# Substitutions in a minibinder against tRNA-specific adenosine deaminase 2

The binder covers a surface of tRNA-specific adenosine deaminase 2, from Neoptera, where largely nonpolar helices are bordered by loops carrying aromatic and charged side chains. The binder itself has 63 residues and three helices. All structures and binding effects described here are predicted by computation, and none is measured in a laboratory.

Target sequence: MDTLAWMDVALQKAEESLKAGEVPVGCLFIYNNQIIATGNNTVNETCNATRHAEINCIDQVLKFCKEKCMDYKMVFRNLDVIVTVEPCIMCMSALLQLQVRSIVYGCANDRFGGCISVLEVPKFYDSKIIIQGNVKGEEAMRLLQNFYKGVNPNAPESKVKKGRNTKGTSSTENN

Starting binder sequence: MKEQIKRLLNAKSFEELYREASKLMDVLEEEIEKTNDPKEKRRLRSILADTKAFREWVKERIQ

Folding the sequences together gives this model.
Amino acid sequence: MDTLAWMDVALQKAEESLKAGEVPVGCLFIYNNQIIATGNNTVNETCNATRHAEINCIDQVLKFCKEKCMDYKMVFRNLDVIVTVEPCIMCMSALLQLQVRSIVYGCANDRFGGCISVLEVPKFYDSKIIIQGNVKGEEAMRLLQNFYKGVNPNAPESKVKKGRNTKGTSSTENN
Amino acid sequence: MKEQIKRLLNAKSFEELYREASKLMDVLEEEIEKTNDPKEKRRLRSILADTKAFREWVKERIQ
Repeated sequence: MDTLAWMDVALQKAEESLKAGEVPVGCLFIYNNQIIATGNNTVNETCNATRHAEINCIDQVLKFCKEKCMDYKMVFRNLDVIVTVEPCIMCMSALLQLQVRSIVYGCANDRFGGCISVLEVPKFYDSKIIIQGNVKGEEAMRLLQNFYKGVNPNAPESKVKKGRNTKGTSSTENN
Repeated sequence: MKEQIKRLLNAKSFEELYREASKLMDVLEEEIEKTNDPKEKRRLRSILADTKAFREWVKERIQ
């Protein structure tokens, strides 16, 4: 029920992804104070970990609604999203279209080079969505940093750590 | 590209999402062709691949 407690659960899911060699993103969809969908990054083939976690959760909720004969529009309107990393623009557009009640995220996602932050959405989109960032953001960021420092034999070149930041980096460079 | 991202965010249906994602792909393809920096090309191509996968996910939900 407490947002911090929910984020801890999402971070645990992100740690599972880290242990599996995936980008550590965890996602929960909460309805009536219950987790009805969970996602972690299990997708190495697309290289878009954030979108797949939230997209996976959307599909789980749609399936849940179909199986329970529930109106999915009603369920999504009362849905709270907890995700360890700021949703990418594509995932955000899907969540907005589905009219989720709130999005809470951990650390920022700079994938689009800071073009648009999801925190700006209420300023230019006519939506009642509640967005809160930086909830355990340092812990969420630490998981991402550990993944990119620890990526070894199978890392795609596009995800190779940059060794130009010498502070705190003592391991071999991955070129 | 910012204006196309705003249109994507303002889509009101899966059908609109599909159309706006397709337009974003066109914008990304143009940016990739104009870009000479190999690192920036790789970043844009990654975003394009993700947008394409998302569009296919959306398409399955229109039916």

Each candidate makes one substitution in the best design so far, initially the starting binder, and is compared with that design.

1. L9->E changes a leucine in the binder's first helix that nestles among target I89, M92, S93, L96 and F124. Predicted affinity is far lower than for the starting binder. The glutamate touches only target I89 and V121, and binder I5, K6 and L8 each lose a contact. The likely problem is that a charged group gives up water on entering this greasy patch and finds no opposite charge to compensate.

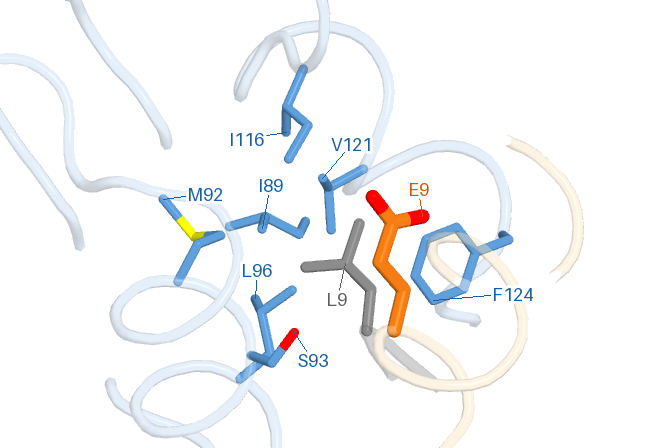
Binder L9->E, with the old side chain gray, the new one orange, and target residues including I89, L96 and F124 blue. The close-ups each come from a single predicted structure, whose polar contacts are dashed; the text counts only contacts that most of the models share.

2. Consider F14->V, in the second helix, where the phenylalanine rests against target L98. It is predicted to worsen binding greatly. Valine makes no lasting target contact, the binder shifts, and binder I5 leaves target F112. The short side chain probably cannot span the gap that the ring fills.

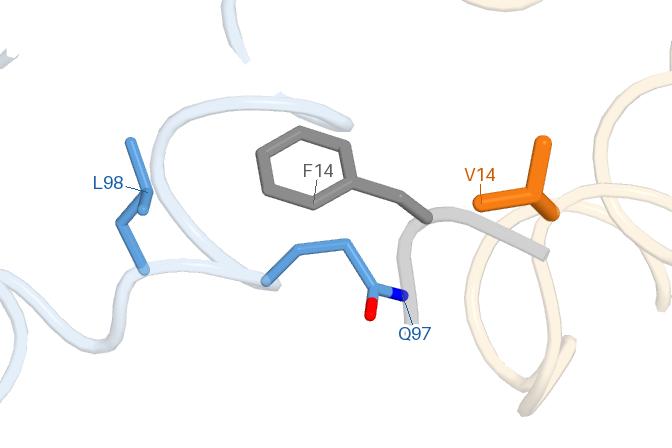
Binder F14->V beside target Q97 and L98.

3. L17->D replaces a second-helix leucine lying against target S93 and Q97. The bottom line is poorer predicted binding. Aspartate hydrogen-bonds to target S93, but binder I5, L8 and L9 each lose a contact. One hydrogen bond apparently does not repay the lost packing and the cost of partly burying a charge.

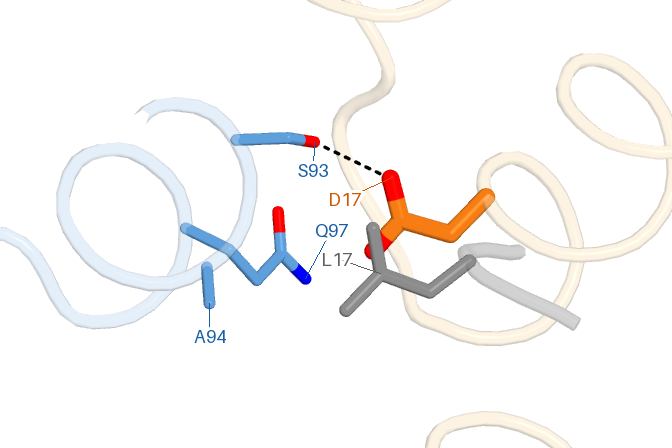
Binder L17->D with target S93, A94 and Q97.

4. D50->A removes a third-helix carboxylate that forms salt bridges with target R51 and R111. In this variant, the binder's modelled hold is much weaker. No reliable bound arrangement emerges, so new contacts cannot be described. Plausibly, pairing an acid with these arginines helps to position the helix.

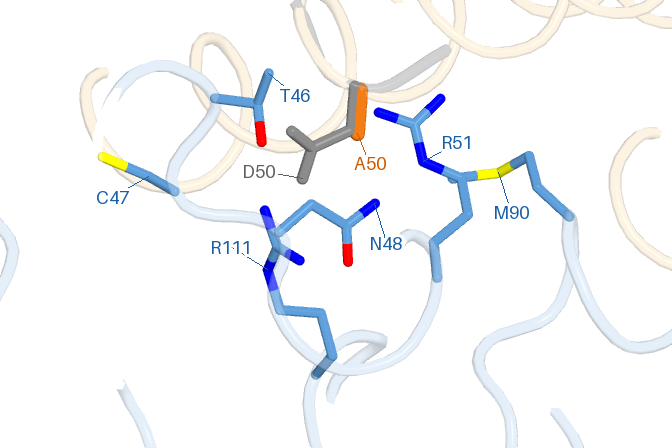
Binder D50->A, overlaid on the earlier design's pose, near target R51 and R111.

5. W57->Y alters a third-helix tryptophan that covers target I55, I58 and D59 and hydrogen-bonds to that aspartate. When it comes to this exchange, predicted binding gets much worse, and the binder's placement becomes uncertain. Tyrosine is also aromatic and can donate a hydrogen bond, but it probably cannot match the breadth and geometry of the indole.

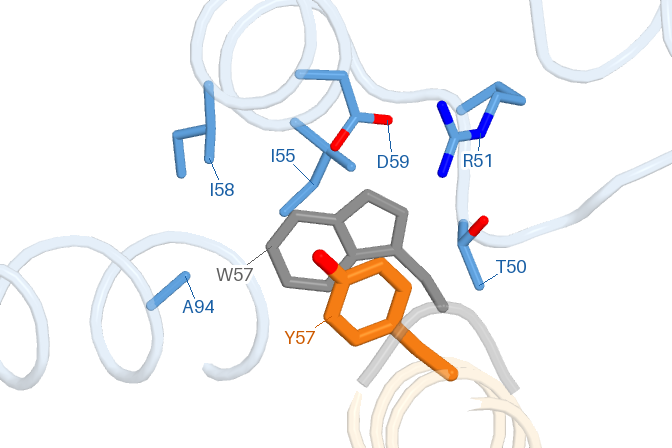
Binder W57->Y alongside target I55, I58 and D59.

6. K2->F replaces a lysine that leans on target C115 from the start of the first helix. Computed binding goes down. The ring finds no stable partner, although binder T51 gains contact with target M90. Added hydrophobic bulk seems to offer little when it does not settle against the target.

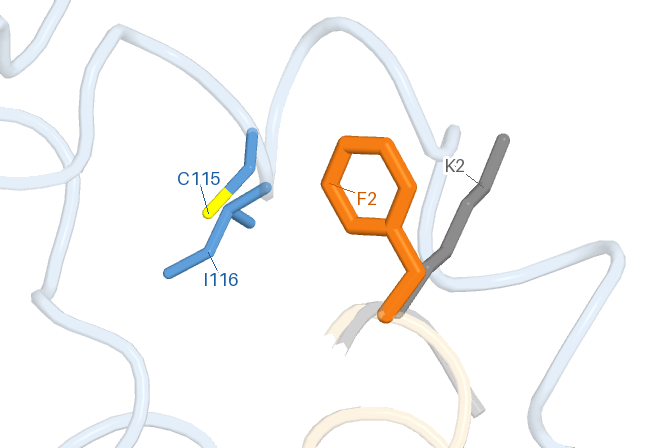
Binder K2->F near target C115 and I116.

7. F54->M exchanges a third-helix ring seated against target I55, M90 and A94 for a flexible chain. Predicted affinity is far lower. Methionine keeps only target M90; binder L9 gains target V121, but binder I5, L8 and I47 lose contacts. The rigid ring likely bridges two target helices in a way that methionine cannot.

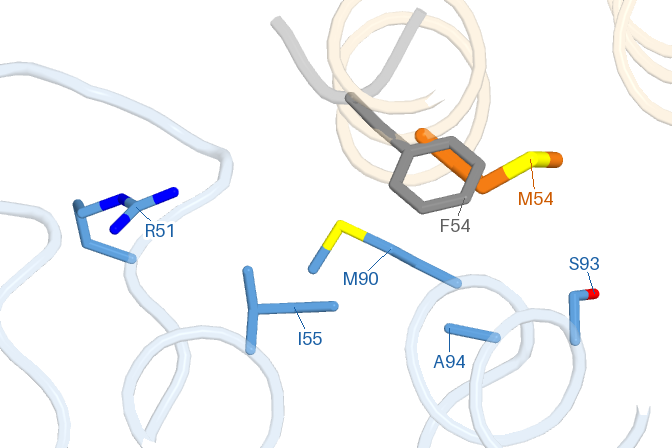
Binder F54->M among target I55, M90 and A94.

8. Consider K12->L, in the loop after the first helix, where lysine hydrogen-bonds to target Y125. It is expected to worsen binding sharply, and the complex can no longer be modelled with confidence. Leucine's side chain cannot form hydrogen bonds, which may matter, though an effect on the loop's shape is also possible.

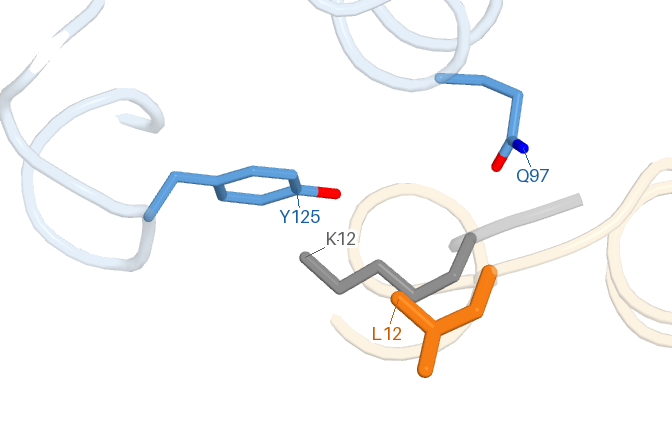
Binder K12->L with target Q97 and Y125.

9. D50->E adds one methylene to the acid that pairs with target R51 and R111. The result is improved predicted binding, and the substitution is carried forward. Glutamate keeps the salt bridge to target R111, gives up R51, and lies against target T50 and H52. Binder L8 gains target I89, and binder I47 gains target R111. The longer reach probably allows a closer fit while preserving the charge.

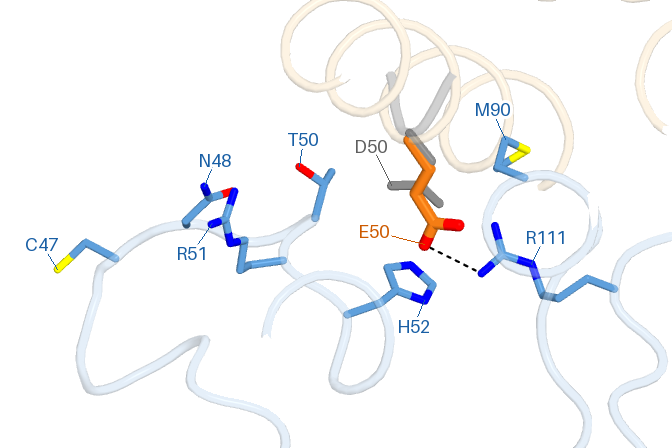
Binder D50->E amid target T50, R51, H52 and R111.

10. L17->Y enlarges a leucine that, in the best design so far, touches target S93 and A94. This variant's predicted hold is much weaker. Tyrosine retains only target S93. Binder F54 picks up contacts, but binder L8 loses target I89 and S93, and binder F14 loses target L98. The ring may be too bulky, displacing its neighbours.

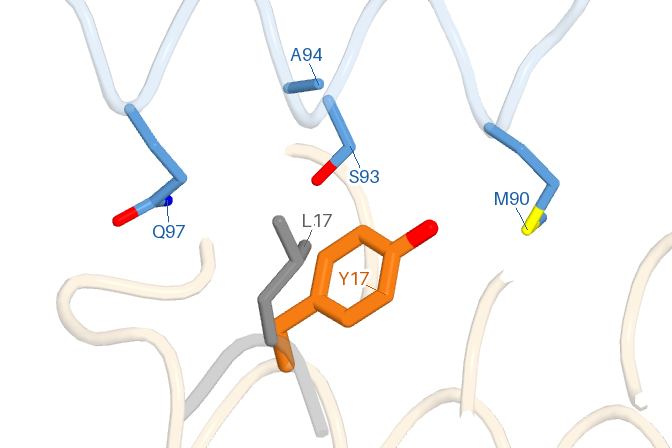
Binder L17->Y beside target M90, S93, A94 and Q97.

11. F14->L puts an aliphatic side chain where the ring meets target Q97 and L98. Here, computed binding gets far worse. Leucine reaches only target Q97, while binder M1, K2 and I5 lose contacts with target F112 or I116. Together with the valine result, this suggests that nonpolar character is insufficient without the reach to target L98.

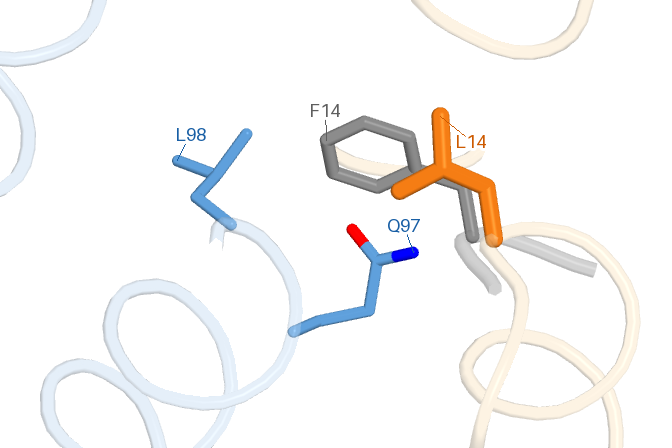
Binder F14->L next to target Q97 and L98.

12. N10->V replaces an asparagine resting on target Y125 near the end of the first helix. Predicted binding goes down steeply. Valine still touches that tyrosine, yet binder M1, K2 and I5 lose contacts. The local contact does not explain the drop; one possibility is that valine, branched close to the backbone, disturbs the helix end.

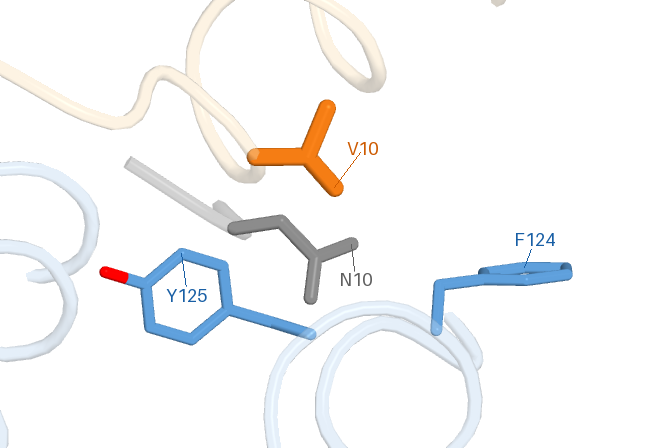
Binder N10->V near target F124 and Y125.

13. L17->V shortens the leucine facing target S93 and A94. Predicted affinity is similar to that of the best design so far, which keeps its leucine. Valine touches target Q97 instead, and binder N10 gains packing against target F124 and a hydrogen bond to its backbone. A smaller nonpolar residue appears to be tolerated here.

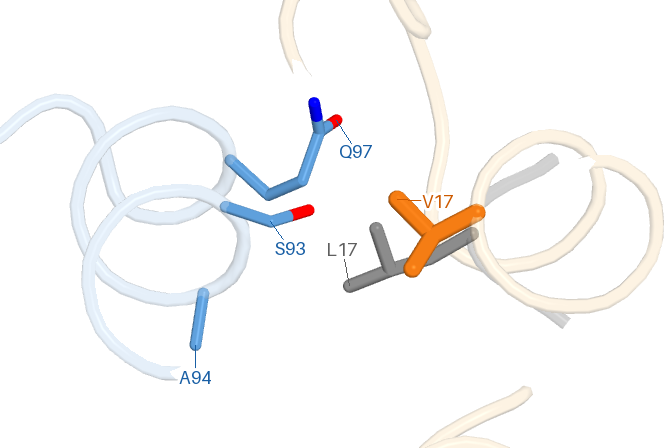
Binder L17->V with target S93, A94 and Q97.

14. Consider L17->T, which brings a hydroxyl to the same spot against target S93 and A94. It is predicted to worsen binding. Threonine only grazes target S93 and Q97, and binder M1, L8 and I47 lose contacts, although binder A53 and F54 gain some. Since threonine is about the size of valine, polarity is the likely cause.

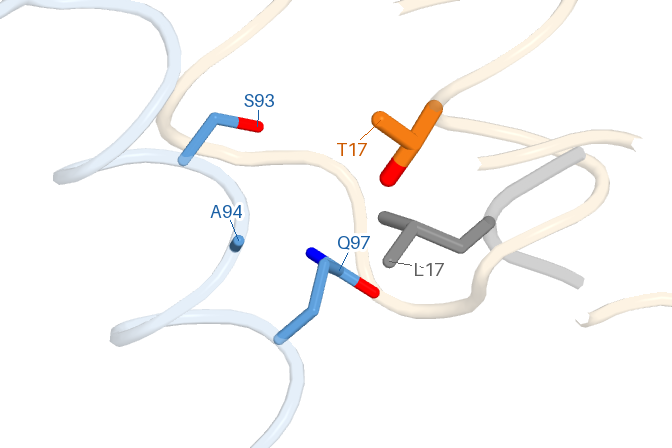
Binder L17->T alongside target S93, A94 and Q97.

15. L8->I moves the branch point of a first-helix side chain that contacts target I89, M90 and S93. The upshot is poorer computed binding. That packing gives way to a backbone hydrogen bond with target S93; binder K2 and I5 also lose target I116, and binder L9 loses target L96. The two residues are isomers, so shape probably makes the difference.

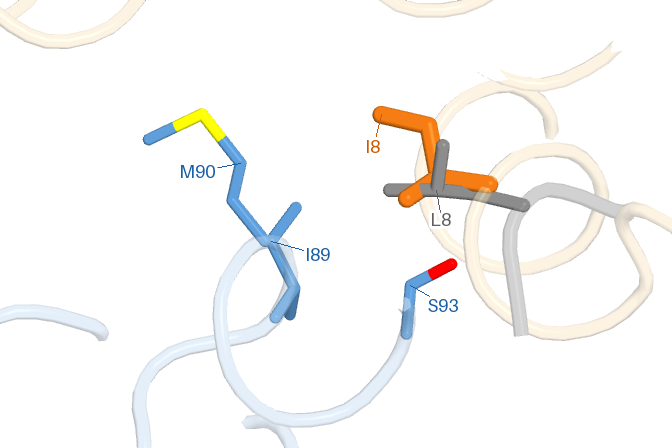
Binder L8->I beside target I89, M90 and S93.

16. A53->E places an acid on the third helix, where alanine has no consistent target contact. In this variant, the predicted hold is stronger, and the substitution joins D50->E in the best design so far. The glutamate forms a salt bridge with target R51, and binder R61 no longer sits close to that like charge. Both added attraction and reduced repulsion plausibly contribute.

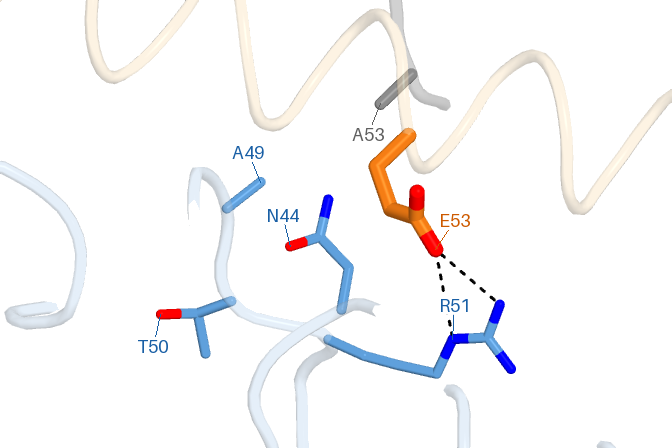
Binder A53->E near target N44, A49, T50 and R51.

17. E50->R reverses the charge of the glutamate that pairs with target R111 and both touches and hydrogen-bonds to target H52. With this reversal, modelled binding gets worse. Arginine instead lies against the target's terminal N175 and hydrogen-bonds to its backbone, while binder S46 and I47 lose target R111. As with alanine here, losing the acid is the likely cost.

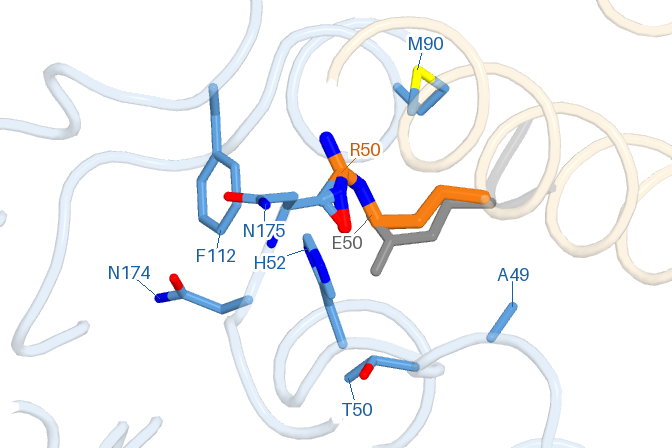
Binder E50->R with target H52, F112 and N175.

18. R43->E replaces a third-helix arginine that hydrogen-bonds to the backbone of target R111. Predicted binding stays about level, so the arginine is retained. Glutamate merely brushes target R111; binder I47 loses that residue, and binder E50 loses target H52. A more favorable charge near the target arginine might offset these losses, but the contacts alone do not show why they cost so little.

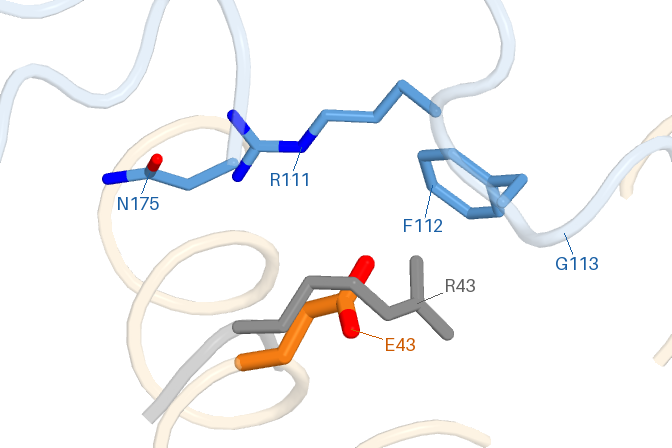
Binder R43->E beside target R111, F112 and G113.

19. L9->M changes the leucine now surrounded by target I89, M92, S93, L96, I116 and F124. Predicted affinity is far lower. Methionine keeps the first four but trades target I116 and F124 for C115 and V121. Binder K2 and I5 move from target I116 to L119, and I5 also loses target F112. With glutamate faring badly too, this site seems to need leucine's shape as well as its hydrophobicity.

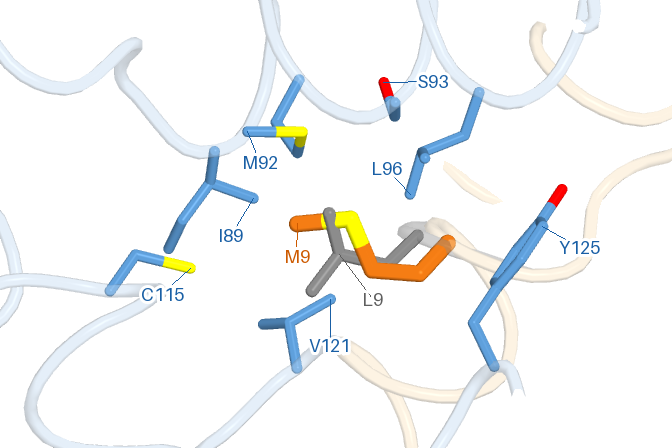
Binder L9->M among target I89, M92, L96, C115 and V121.

The best design overall is candidate 16, carrying D50->E/A53->E. It is predicted to bind far better than the starting binder, and its interface is modelled with confidence.

Final binder sequence: MKEQIKRLLNAKSFEELYREASKLMDVLEEEIEKTNDPKEKRRLRSILAETKEFREWVKERIQ

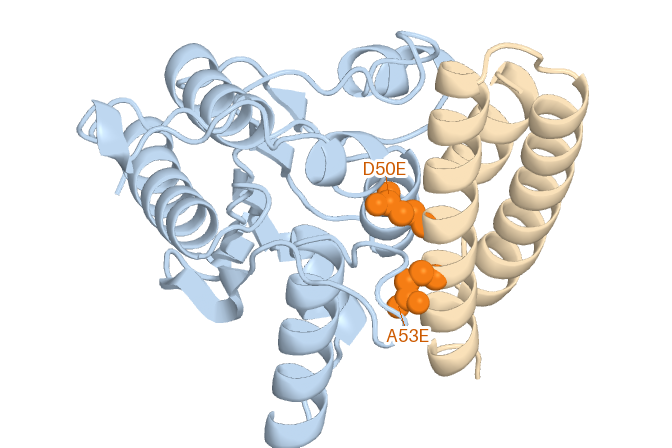
The whole final complex, with the target pale blue, the binder pale orange, and the D50->E/A53->E side chains as orange spheres.

For this target, the predictions favor a closely fitted nonpolar core. On the binder, that means leucines at positions 8 and 9 against the target helix running through I89 to L96, phenylalanine at 14 to reach target L98, phenylalanine at 54 across target I55, M90 and A94, and tryptophan at 57 over target I55, I58 and D59. Binder position 17 suits a modest nonpolar side chain, either leucine or valine.

Around that core, the predictions favor glutamates at binder positions 50 and 53, paired with target R111 and R51 respectively. They also favor keeping binder K2, N10 and K12 over the hydrophobic replacements tried, while position 43 accepts arginine or glutamate. They argue against putting charge in the core, placing a polar or bulky residue at 17, removing the acid at 50, shrinking the interface aromatics, or assuming that similar nonpolar side chains are interchangeable.